# Substitutions in a nanobody designed against a phage XkdN-like protein

The target was a phage XkdN-like protein, possibly a single domain of it. Its site combined one face of a helix with neighbouring strands and loops.

Target sequence: MLITGDMLLENSKKINSDKREKIKIYIKELDGDLECELLNKEDYLDLILSKEKDKDLEVIYNSCSIFRDDRLIEKLGCKSNPVSVVSKVLKDPTIYRLADLILVASGYGEKDLVSIVEETKN

Starting nanobody (VHH) sequence: EVQLVESGGGLVQPGGSLTLSCAASGSTFILYYMAWYRQAPGKKRELVAGILDDGLPAYMDSVKGRFTISRDNAKNSVYLQMNSLRAEDTAVYYCAARLSRSDGRLYWGQGTLVTVSS

Predicted starting complex, target first:
């Protein structure tokens, strides 16, 4: 049987499902485990197309639901820019390493980000 | 040329333990990211645990608390201590690495079989 367009569409839905696998990352400065979700392809594309200046904060904010807590955001004065709550509670070195680990564990890297941007420009 | 060689796989009974080792050769620098993946028959290859060059680890939920990833940067080696093994942990385990932050390529080892069976 020849591969059909419908078979390709079904396989695409399967590999791009909203299901996100979960990982735990130990954060030394908080002496605790942070639960994060691996980025799927849609999340990754949104990240590279985003106008957000600090991509590392966006990675962490979107991966780790504990930061998407309205009470936390309000208490730290981040209602106008919720993504910035991450920088209020983690030091910059931790942010860089955490964002990198989430990306590489999801199967993405810095070179992949550059390659995808070039493809979407056209 | 970087080569990754796994060892430590074998047959173990449920509840048992194994330590997997992976040594990288052909590199003069500390590898940026090292990880263990596994692939059971009929399933896609999945991340088990990963670790950055400074020792920051990540674990899949299903293995957190049972498995421990560690690395020895002087030897460019990564280890997976697997405790409380279950039948569903049966798989070929692969070592993987990224050489640097900027390199998107993942290098793979040949795999080592872990069988958990009574």
């Amino acid at each position: 049987m020849l591969i059909t367009g419908d078979m390709l569409l079904e396989n695409s839905k399967k590999i791009n499902s909203d299901k996100r696998e979960k990982i735990k990352i130990y954060i030394k400065e908080l002496d605790g485990d942070l639960e994060c979700e691996l980025l799927n392809k849609e999340d990754y594309l949104d990240l590279i197309l985003s106008k957000e200046k600090d991509k590392d904060l966006e990675v962490i904010y979107n991966s780790c639901s504990i930061f998407r807590d309205d009470r936390l955001i309000e208490k730290l004065g981040c209602k106008s820019n919720p993504v910035s709550v991450v920088s209020k509670v983690l030091k910059d070195p931790t942010i860089y390493r955490l964002a990198d680990l989430i990306l590489v564990a999801s199967g993405y890297g810095e070179k992949d980000l550059v390659s995808i941007v070039e493809e979407t420009k056209n | 040329e970087v080569q990754l060689v796994e060892s430590g796989g074998g047959l173990v009974q449920p509840g048992g333990s194994l330590t997997l080792s992976c040594a990288a050769s052909g590199s003069t620098f500390i590898l940026y990211y090292m990880a263990w993946y596994r692939q059971a028959p009929g399933k896609k290859r999945e991340l088990v645990a990963g670790i950055l060059d400074d020792g920051l680890p990540a674990y899949m939920d299903s293995v957190k608390g049972r498995f421990t990833i560690s690395r020895d940067n002087a030897k460019n080696s990564v280890y997976l201590q697997m405790n409380s093994l279950r039948a569903e942990d049966t798989a070929v385990y692969y070592c993987a690495a990224r050489l640097s932050r900027s390199d998107g390529r993942l290098y793979w080892g040949q795999g080592t079989l872990v069988t958990v069976s009574s």

Numbering is sequential along each chain and follows no antibody scheme. All structures and outcomes here came from computational prediction, and none was measured.

In the starting model, binder Y33, L47, L52, L56 and A58 covered a hydrophobic patch formed by target I23, I25, L101, V104 and A105. Around it, binder D53 and D54 paired with target R97, and binder R101 with target D100. Binder Y59 and D61 made backbone hydrogen bonds to target K24 and K22, respectively. Each variant was built on the best design so far, called the baseline, and compared with it.

## CDR3 and CDR2 around the helix and strand

L106R replaced a CDR3 leucine that had no consistent contact with the target. The substitution was predicted to be deleterious. The nanobody could no longer be placed reliably, and the contacts did not explain why.

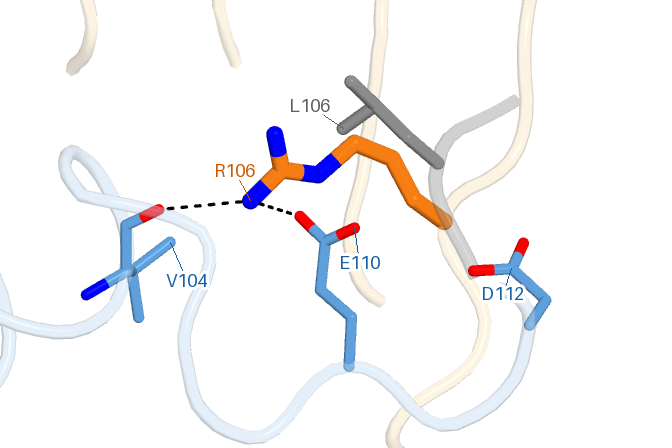
L106R is shown near target V104, E110 and D112, with the old side chain gray, the new one orange and target residues blue. In every panel, a dashed line is a polar contact in that particular model; only those that persist from model to model count as bonds in the text.

A58L enlarged a CDR2 alanine that sat against target I23, I25 and L101. The modelled interaction got weaker, and no dependable binding mode emerged. Alanine probably already filled the space between strand and helix, leaving no room for leucine.

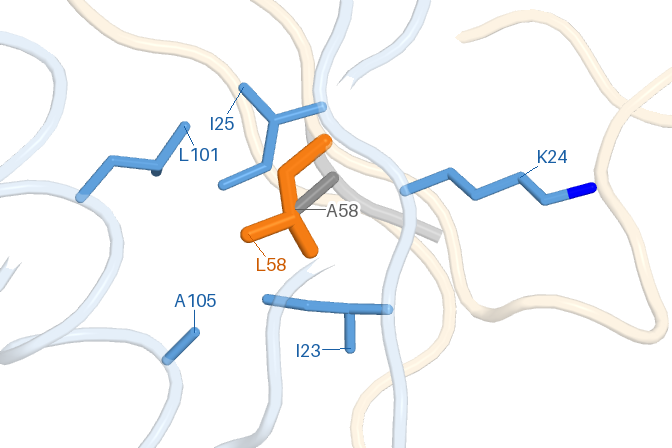
A58L is shown with target I23, K24, I25, L101 and A105.

D53R reversed the charge of a CDR2 aspartate that formed a salt bridge with target R97. This variant was a poorer predicted binder, with an uncertain position on the target. It likely turned an attraction into repulsion between arginines.

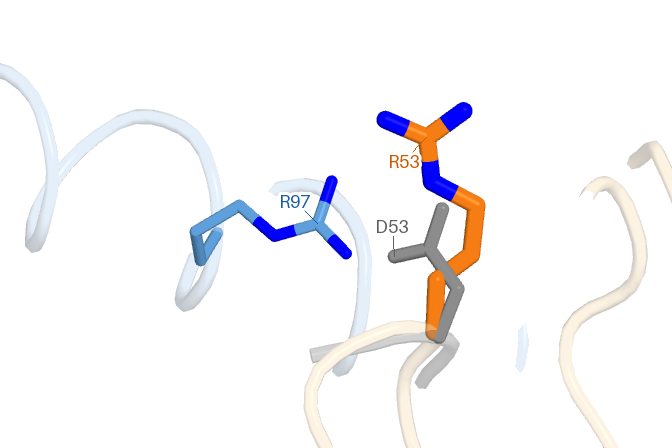
D53R is laid onto the earlier design's pose, beside target R97.

## CDR1 and CDR2 along the helix

Y32K put lysine in place of a CDR1 tyrosine that lay against target D100 and hydrogen-bonded to it. The change was predicted to be deleterious, and the complex became poorly defined. Lysine could in principle pair with aspartate, but a flexible chain was apparently no replacement for the broad ring.

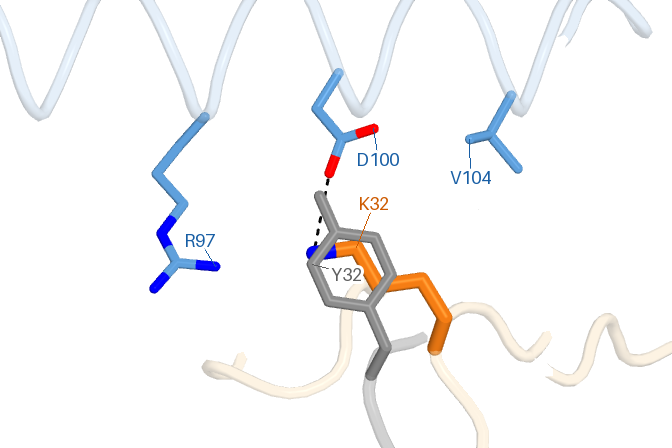
Y32K is shown with target R97, D100 and V104.

L52W introduced tryptophan where a CDR2 leucine touched target R97 and L101. The modelled interaction weakened, leaving no trustworthy picture of new contacts. The rigid indole was probably too bulky for this spot against the helix.

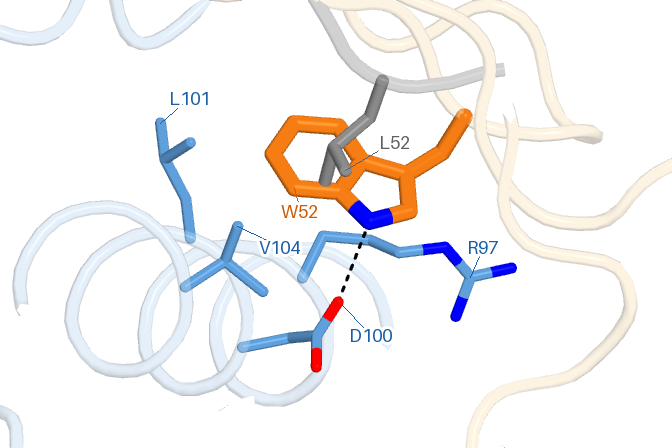
L52W is shown with target R97, D100, L101 and V104.

D53Y exchanged the aspartate that paired with target R97 for an uncharged aromatic residue. The result was a poorer predicted binder without a reliable placement. Since both arginine and tyrosine fared badly, losing the negative charge was the simplest shared explanation, although both also added bulk.

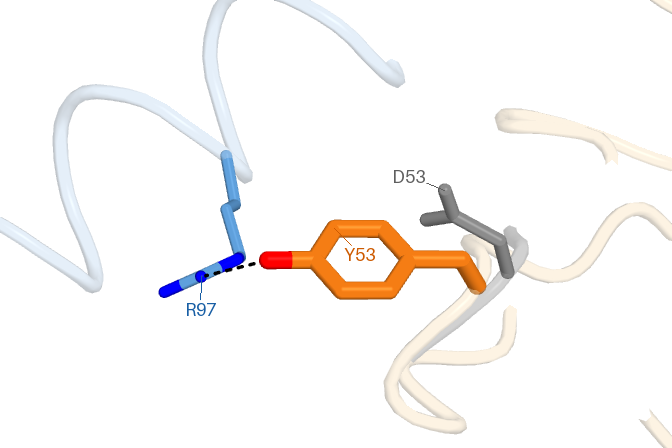
D53Y is shown beside target R97.

Y33V shortened a CDR1 residue whose ring rested on target L101 and V104. It was predicted to be deleterious, and the binding geometry became uncertain. Valine is hydrophobic but presumably could not reach far enough to cover that surface.

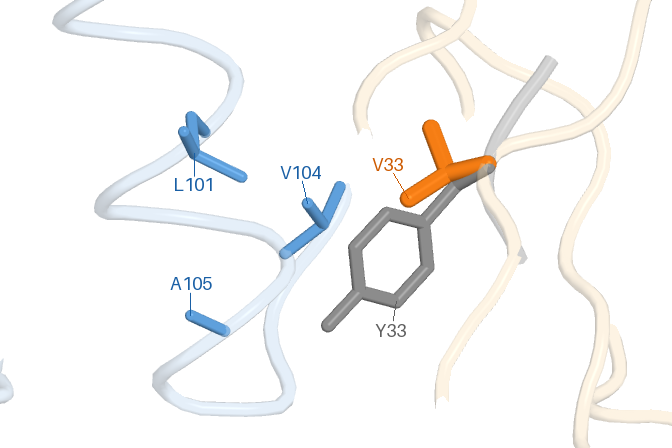
Y33V is laid onto the earlier design's pose, with target L101, V104 and A105.

L31P placed proline at a CDR1 position with no persistent target contact. The modelled interaction got weaker, with no convincing arrangement of the chains. Proline restricts the backbone and may have displaced the neighbouring binder tyrosines. The starting design was therefore still the baseline.

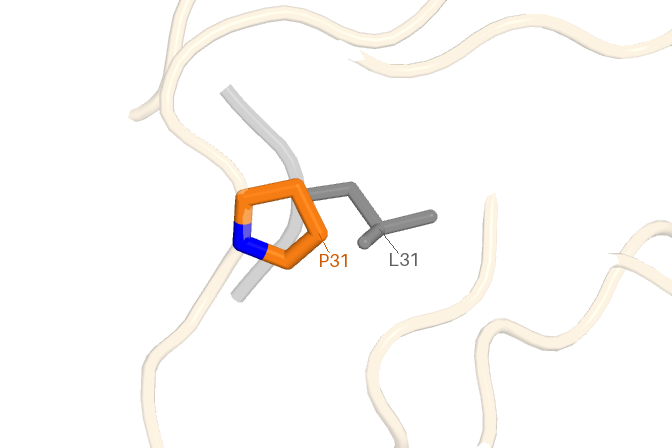
L31P is shown with no target residue close enough to be drawn.

Y32F removed the hydroxyl from the tyrosine that touched and hydrogen-bonded to target D100. This was predicted to be beneficial, and the variant became the baseline. Binder F32 still lay against target D100, without the hydrogen bond. The ring thus seemed to be the useful part, while the hydroxyl may not have repaid the cost of shedding its water.

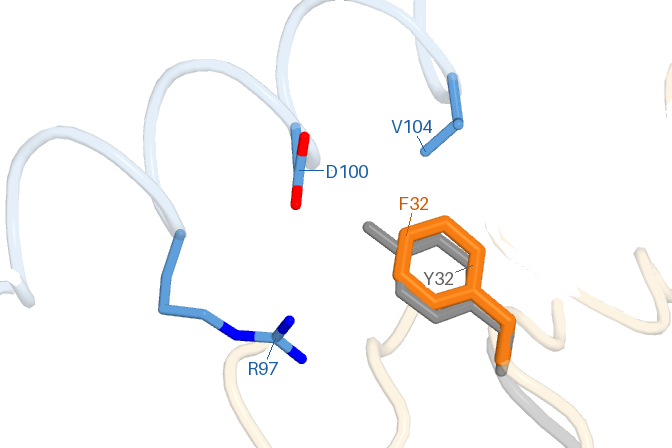
Y32F is shown with target R97, D100 and V104.

## The end of the helix and the hydrophobic patch

R98Q removed the charge from a CDR3 position where arginine leaned on target V104. The modelled interaction got stronger, so the substitution was carried forward alongside Y32F. Binder Q98 only grazed target V104 and G109, but binder R101 gained a salt bridge with target E110. The smaller, neutral residue may have let CDR3 settle differently, making the benefit indirect.

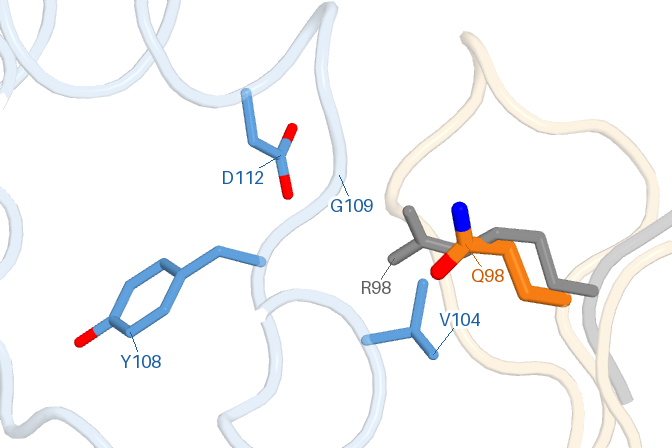
R98Q is shown with target V104, Y108, G109 and D112.

L56I moved the branch point of a CDR2 side chain that contacted target I25, R97 and L101. The variant was a poorer predicted binder and was dropped. Isoleucine kept target R97 and L101 but lost I25. Elsewhere, binder P57 gained contact with target Y26, while binder F32 lost contact with target V104. Leucine's shape was probably better at spanning helix and strand.

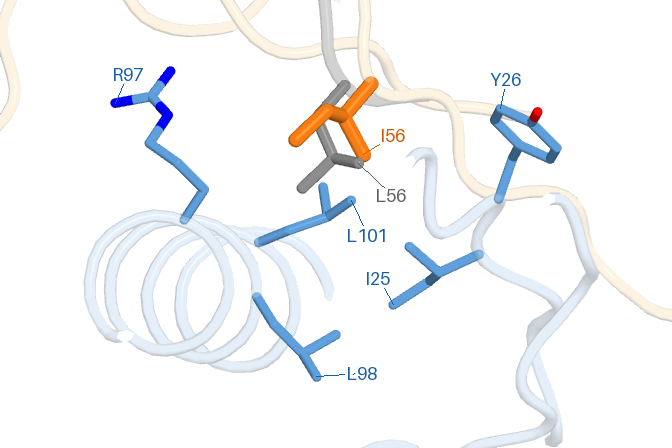
L56I is shown with target I25, Y26, R97, L98 and L101.

Y33I put isoleucine in place of the tyrosine covering target L101 and V104. It was predicted to be strongly deleterious, and no credible complex emerged. As with valine, a beta-branched aliphatic residue seemed unable to supply the ring's reach and flat surface.

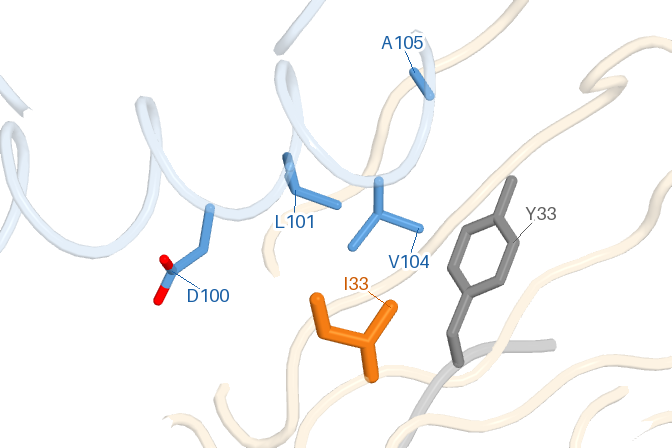
Y33I is shown with target D100, L101, V104 and A105.

## The CDR loops at the rim and centre of the site

P57A replaced a CDR2 proline that only brushed target K24, I25, Y26 and L101. The variant was a far better predicted binder and became the baseline, retaining Y32F and R98Q. Alanine made the same glancing contacts, while binder Q98 now sat more firmly against target V104. Those differences hardly explained so large a gain. Possibly, removing proline's constraint helped the backbone position binder L56, A58 and Y59 along the target strand.

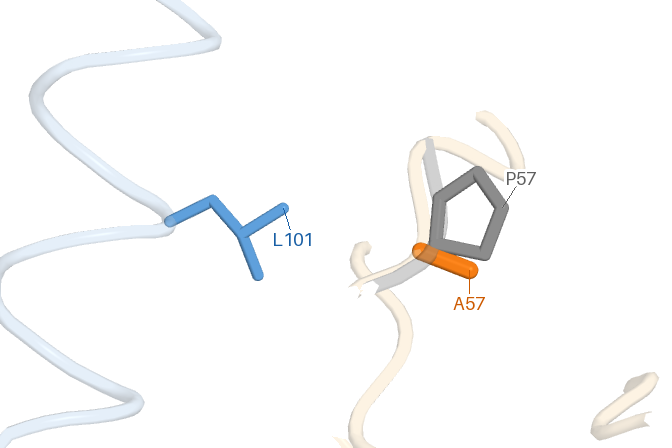
P57A is shown with target L101.

G104S added a small polar side chain to a CDR3 glycine that lightly touched target G109 and E110. It was predicted to be neutral and was not kept. Serine skimmed target Y108 and G109, apparently trading one marginal contact for another at the rim.

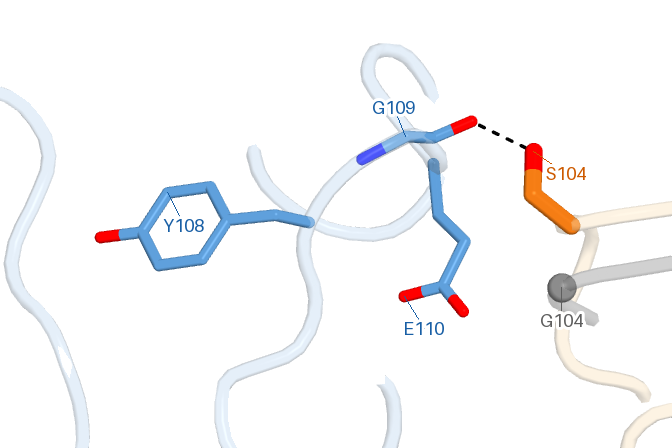
G104S is shown with target Y108, G109 and E110.

G50F added an aromatic ring at a CDR2 glycine that just reached target L101. The modelled interaction got much weaker, and the nanobody had no well-defined position. Glycine's sparse contacts need not have meant free space, since a ring here probably crowded the helix or nearby binder side chains.

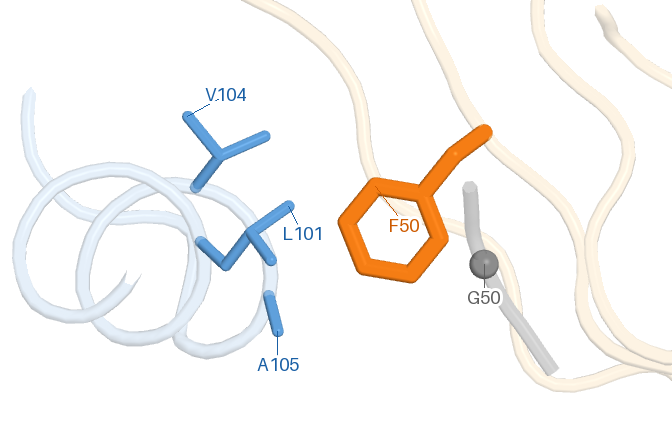
G50F is shown with target L101, V104 and A105.

F32L exchanged the CDR1 ring lying against target D100 for an aliphatic side chain. The substitution was predicted to be strongly deleterious. Leucine lost that contact and only grazed target R97. Together with the lysine and phenylalanine results, this suggested that the position needed an aromatic ring and that hydrophobicity alone was insufficient.

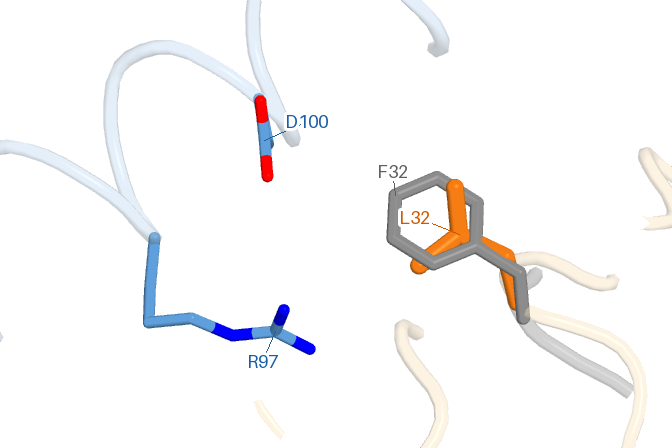
F32L is shown with target R97 and D100.

## The whole interface

The best design carried Y32F, P57A and R98Q, and was a far better predicted binder than the start, with a confidently modelled interface.

Final sequence: EVQLVESGGGLVQPGGSLTLSCAASGSTFILFYMAWYRQAPGKKRELVAGILDDGLAAYMDSVKGRFTISRDNAKNSVYLQMNSLRAEDTAVYYCAAQLSRSDGRLYWGQGTLVTVSS

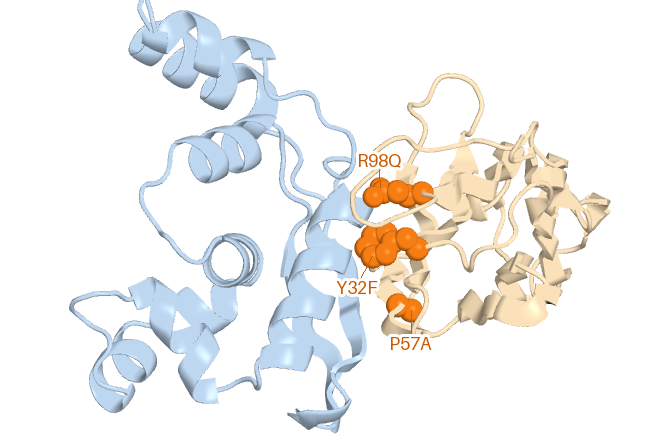
The final complex is shown with the target pale blue, the binder pale orange and the side chains that differ from the start as orange spheres.

The predictions favored a closely fitted hydrophobic surface over target I23, I25, L101 and V104. On the binder, that meant tyrosine at 33, leucines at 52 and 56, and very small residues at 50 and 58. An aromatic ring at binder position 32, preferably phenylalanine, suited the surface at target D100. Alanine at binder position 57 and glutamine at 98 were also favored, probably through their effects on neighbouring residues.

Around this core, the preferred design paired binder D53 and D54 with target R97, and binder R101 with target D100. It also kept the backbone hydrogen bonds to the strand, plus salt bridges from binder D61 and K64 to target K24 and D33, respectively. Among these polar positions only 53 was varied, so the others' importance rested on modelled contacts alone.

For the binder, the predictions argued against extra bulk at 50, 52 or 58, losing the rings at 32 or 33, and giving up the acid at 53. They also disfavored isoleucine at 56, as well as proline at 31 and arginine at 106, even though those two positions lay outside the steady contact surface.